Side-chain recognition between a minibinder and an archaeal tRNA methyltransferase

The target was the tRNA (cytidine(56)-2'-O)-methyltransferase of a Candidatus Bathyarchaeota archaeon. Its binding site comprised two helical patches and their adjoining loops, addressed by a 67-residue minibinder. All structures and binding effects were predicted by computation, and none was measured.

Target sequence: MTITVLRLGHRPQRDKRLSTHLILCARALGAEKVIYTGMRDPRLEESIVSVVNEWGGSFDIEYTASHRGVIRNWDGKIVHLTMYGLQAHEASREVKEIDEPLLIVVGGAKVPWDVYEGADWNVSVTTQPHSEVSALAIFMHLLQGDMALQHEFPGGRLKITPNPKGKDVEIEGGRRGRGSAKTKSSEST

Starting binder: SRKKLLNNIDLYLDELDDKFPDEDQRRISKLLYKKEKESPTNSIEASYEVDGKKYYVYISDKGIISQ

Initially, binder helix 1 lay against target S66, R68, R72 and P112, while helix 2 met target W113 and E117. Each mutant was built on, and compared with, the best design so far, called the incumbent. In what follows, residues numbered 64 or higher are the target's, and lower numbers are the binder's unless stated otherwise.

1. Once N7->P + D14->E was introduced, the binder was predicted to become much weaker. No reliable pose emerged. In helix 1, D14 had hydrogen-bonded to target S66 and formed a salt bridge with R68, while N7 had no steady contact. Proline may have disrupted the helix, or the longer glutamate may have fitted poorly.

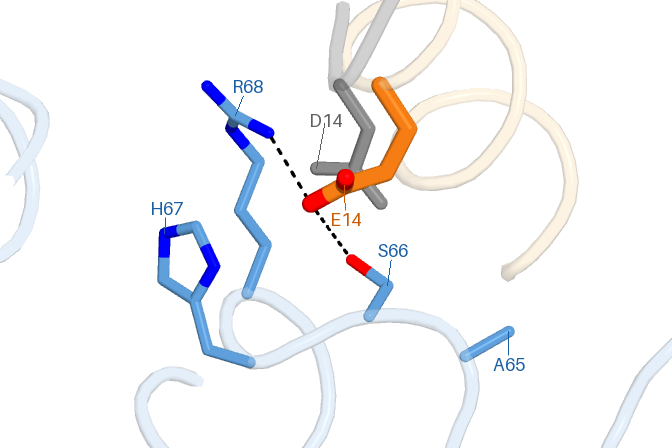
D14->E is shown near target S66 and R68, with the old side chain gray, the new one orange and target residues blue. Only one of the repeated predictions is pictured each time, with dashes for its possible hydrogen bonds; only those that persist from model to model count as bonds in the text.

2. With D14->T + F20->W, predicted affinity rose. T14 kept the contacts with target S66 and replaced the R68 salt bridge with a hydrogen bond, suggesting that a small hydroxyl side chain could serve here. Binder L6 also came to rest against R72. Loop residue 20 made no steady contact before or after, but the credit could not be divided. Both substitutions were carried forward.

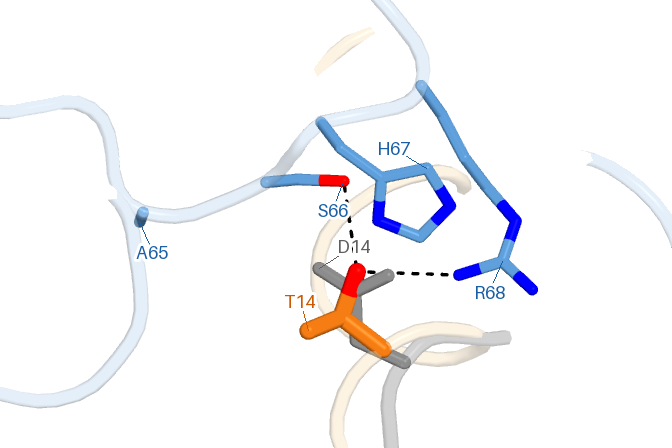
D14->T is shown beside target S66 and R68.

3. L13->I + D17->V probably bound far more loosely than the incumbent. The complex could not be modelled with confidence. In helix 1, L13 had leaned on target R68, while D17 paired with its charge and touched P112. Valine could not form that salt bridge, and two beta-branched replacements may also have strained the helix.

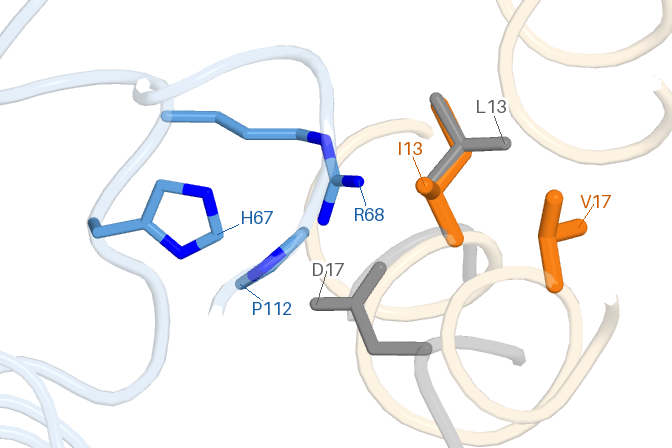
L13->I + D17->V is laid onto the earlier pose near target R68 and P112.

4. The L13->I + D22->E + R26->N mutant looked like a much worse binder in the prediction. It had no dependable pose. Besides altering the R68 contact at position 13, it changed two helix 2 residues that lay against target W113. Asparagine lacked the reach and charge with which R26 had engaged E117, one plausible cause among three.

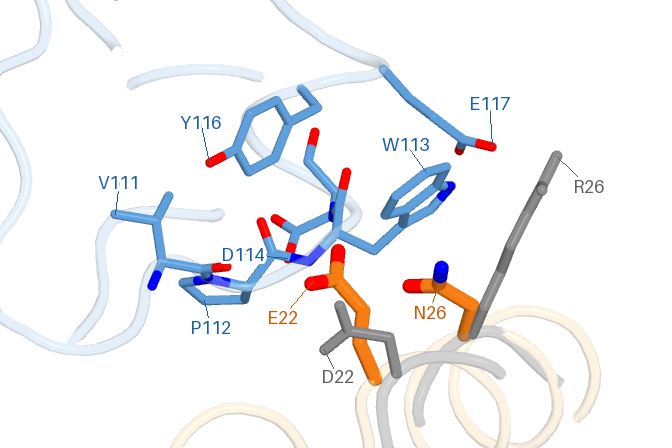
D22->E and R26->N are laid onto the earlier pose near target W113 and E117.

5. D10->R + D17->I was likely a major setback. No convincing pose was found. These helix 1 aspartates had formed salt bridges with target R72 and R68, respectively. Removing both, and adding a positive charge beside the arginines, probably spoiled the electrostatic match.

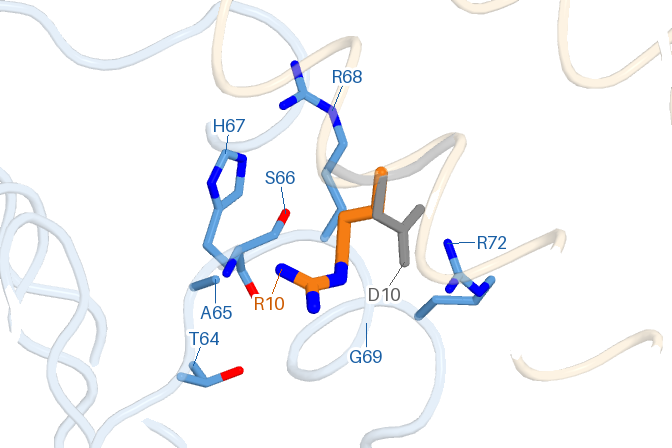
D10->R is laid onto the earlier pose near target R68, G69 and R72.

6. In predicted binding, L6->M + L13->M + R26->T left the binder far inferior to the incumbent. The methionines preserved the leucines' contacts with target R72 and R68. T26, however, only grazed W113 and lost the E117 salt bridge, making it the most visible suspect.

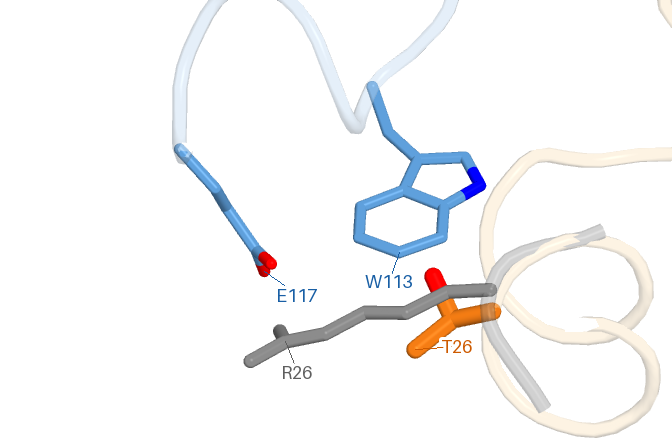
R26->T is shown beside target W113 and E117.

7. Once D17->E + D22->E was introduced, modelled binding became much weaker. The pose was uncertain although both charges were conserved. D17 had met target R68 and P112, and D22 had met W113, so side-chain length probably mattered at one or both positions.

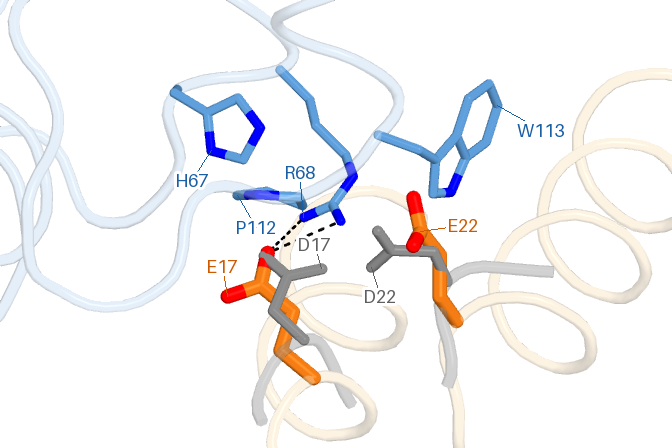
D17->E + D22->E is shown with target R68, P112 and W113.

8. With L11->K + P21->D + Q25->V, computed affinity rose. Q25 had only brushed target P112, whereas V25 packed against W113, plausibly a good match of a compact nonpolar group to the indole ring. K11 kept the A65 contact, and loop residue 21 still made no steady contact. Binder D10 gained a backbone hydrogen bond to S66, D22 bonded to the W113 backbone, and D17 no longer sat near the like charge of D114. No substitution was isolated, and all three were retained.

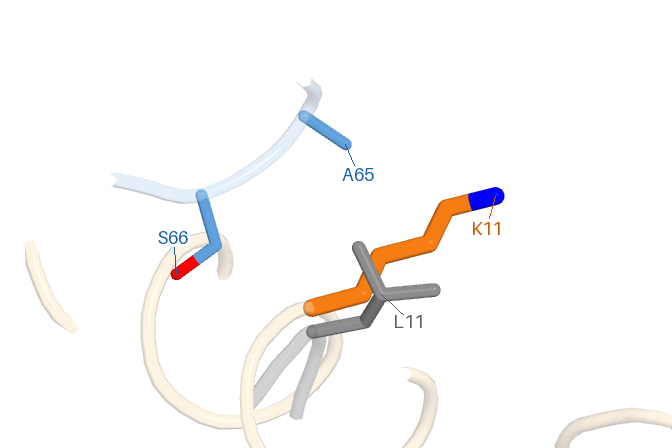
L11->K is shown beside target A65 and S66.

9. K11->L + T14->D + S29->H was probably far looser in binding than the incumbent. D14 regained its salt bridge with target R68 and H29 still lay on W113, but L11 scarcely reached A65. The new hydrogen bonds of D10 and D22 vanished, as did L6 packing, and D17 again approached D114. A hydrogen bond from binder Y33 to R72 apparently did not compensate.

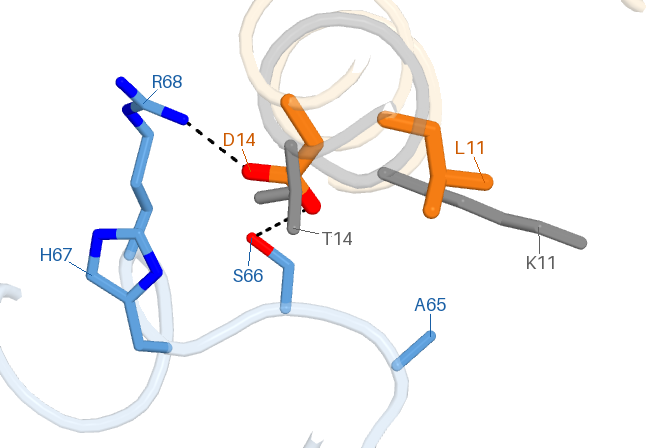
T14->D and K11->L are shown near target A65, S66 and R68.

10. The D10->F + D18->T mutant was modelled as a much worse binder. It gave no trustworthy pose. D18 had no steady contact, but D10 had engaged target S66, R68, the G69 backbone and R72. A phenyl ring could replace neither its salt bridge nor its side-chain hydrogen bonding, the likelier explanation.

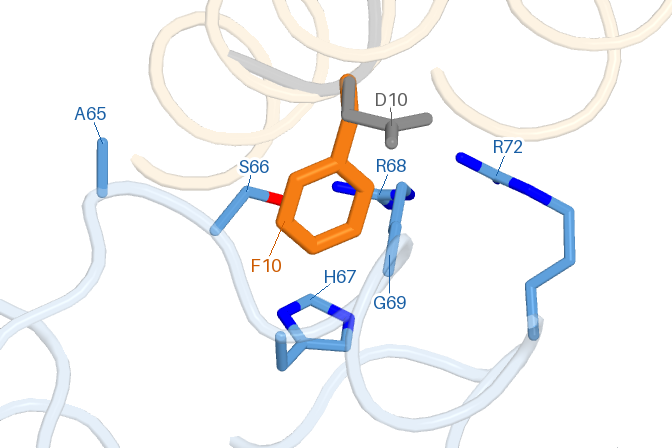
D10->F is laid onto the earlier pose near target S66, R68, G69 and R72.

11. V25->L + S29->D was likely a large step backward. D29 still touched target W113, but L25 made only slight contact despite being larger than valine. Binder Y33 bonded to R72, while L6 and K11 lost their packing. Larger side chains on this face of helix 2 may have disturbed the seating of helix 1.

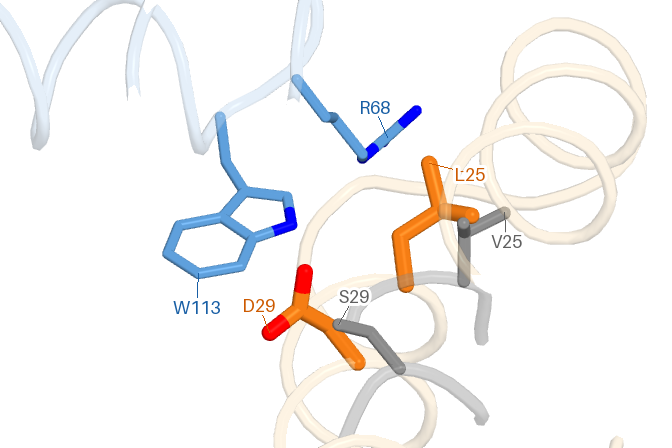
V25->L + S29->D is shown with target R68 and W113.

12. L13->F + D17->Q + R26->Y presumably made the binder far inferior at binding the target. The pose shifted: F13 left target R68 for P112, Q17 made a backbone hydrogen bond to K110, and Y26 lay against W113 and Y116. The salt bridges to R68, R72 and E117 were all lost, and the new contacts seemed a poor exchange.

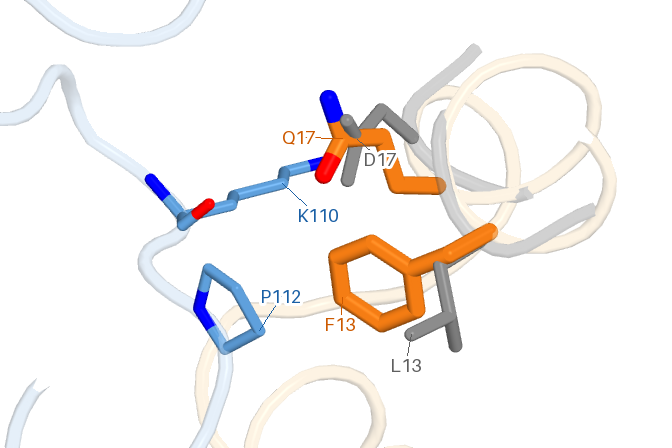
L13->F and D17->Q are shown near target K110 and P112, with the old binder laid onto the new pose.

13. Once L6->Q + R26->F was introduced, the binder was expected to be much weaker. Its placement was unresolved. L6 had offered a nonpolar surface to target R72, and R26 had both covered W113 and paired with E117. Phenylalanine might suit the ring but could not supply the charge.

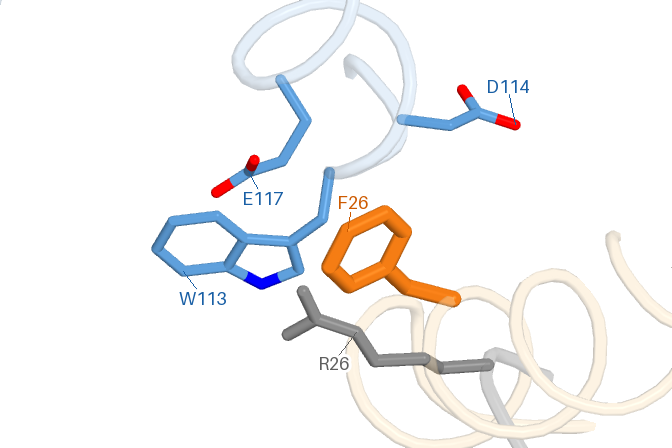
R26->F is shown with target W113, D114 and E117.

14. With L6->E + S29->Q, predicted affinity fell sharply. The binder adopted a different pose, in which E6 engaged target S66, R68, G69 and R72 much as D10 had, and Q29 lay on P112 instead of W113. The added carboxylate may have competed for that site and drawn helix 1 out of register.

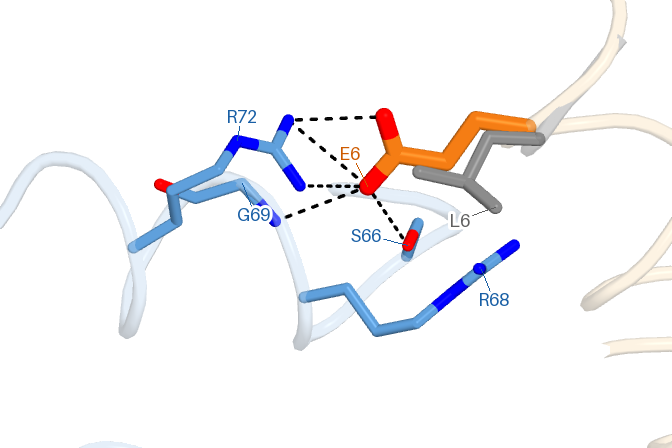
L6->E is shown near target S66, R68, G69 and R72, with the old binder laid onto the new pose.

15. K11->L + S29->H probably bound far more loosely than the incumbent. L11 only skimmed target A65 and S66, and H29 left W113 for faint contacts with R68 and D114. As in mutant 9, Y33 bonded to R72 while L6, D10 and D22 lost contacts, so that earlier decline had not required T14->D.

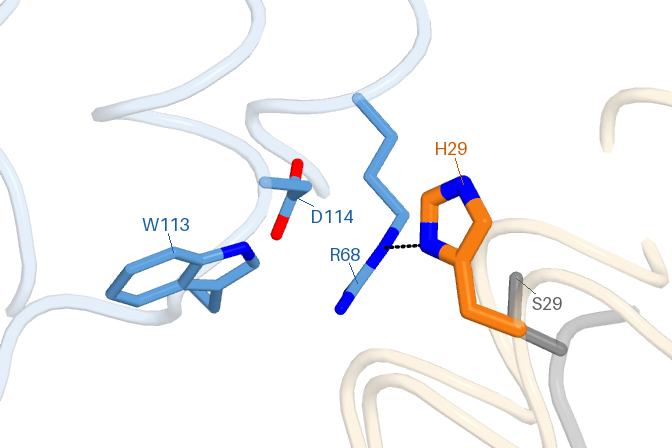
S29->H is shown with target R68, W113 and D114.

16. The D18->Q + K30->D mutant looked like a better binder in the prediction. Neither position, in helix 1 and helix 2 respectively, touched the target steadily before or after. Binder W20 gained a backbone hydrogen bond to target K110, but the contacts did not explain how. Both substitutions were kept.

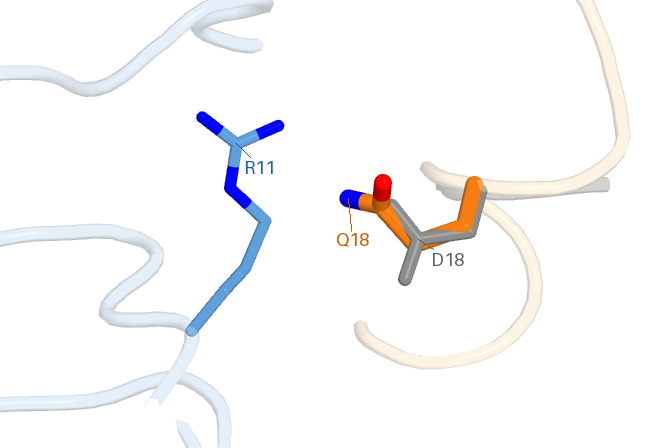
D18->Q is shown with the target's R11.

Mutant 16 was the best design overall, with a confidently modelled interface and far better predicted binding than the start. It carried L11->K + D14->T + D18->Q + F20->W + P21->D + Q25->V + K30->D.

Final binder: SRKKLLNNIDKYLTELDQKWDDEDVRRISDLLYKKEKESPTNSIEASYEVDGKKYYVYISDKGIISQ

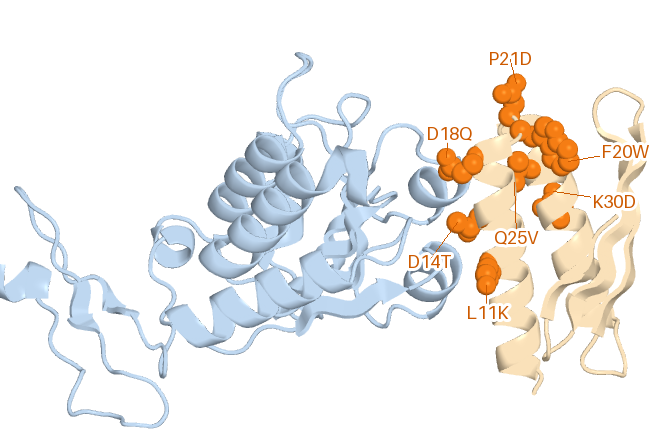
The final complex is shown with the target pale blue, the binder pale orange and side chains differing from the start as orange spheres.

The predictions favored two anchors. On helix 1, short acidic side chains at binder positions 10 and 17 paired with target R72 and R68, leucines 6 and 13 packed against those arginines, T14 hydrogen-bonded to S66 and R68, and K11 touched A65. On helix 2, compact D22, V25 and S29 surrounded target W113, while the long, positive R26 lay against it and reached E117.

The predictions disfavored replacing D10, D17 or R26, enlarging positions 22, 25 or 29, changing either leucine, and placing proline within helix 1. Because substitutions always came in groups, these preferences remained inferences. Every predicted gain preserved the three salt bridges made by D10, D17 and R26 while altering residues around them.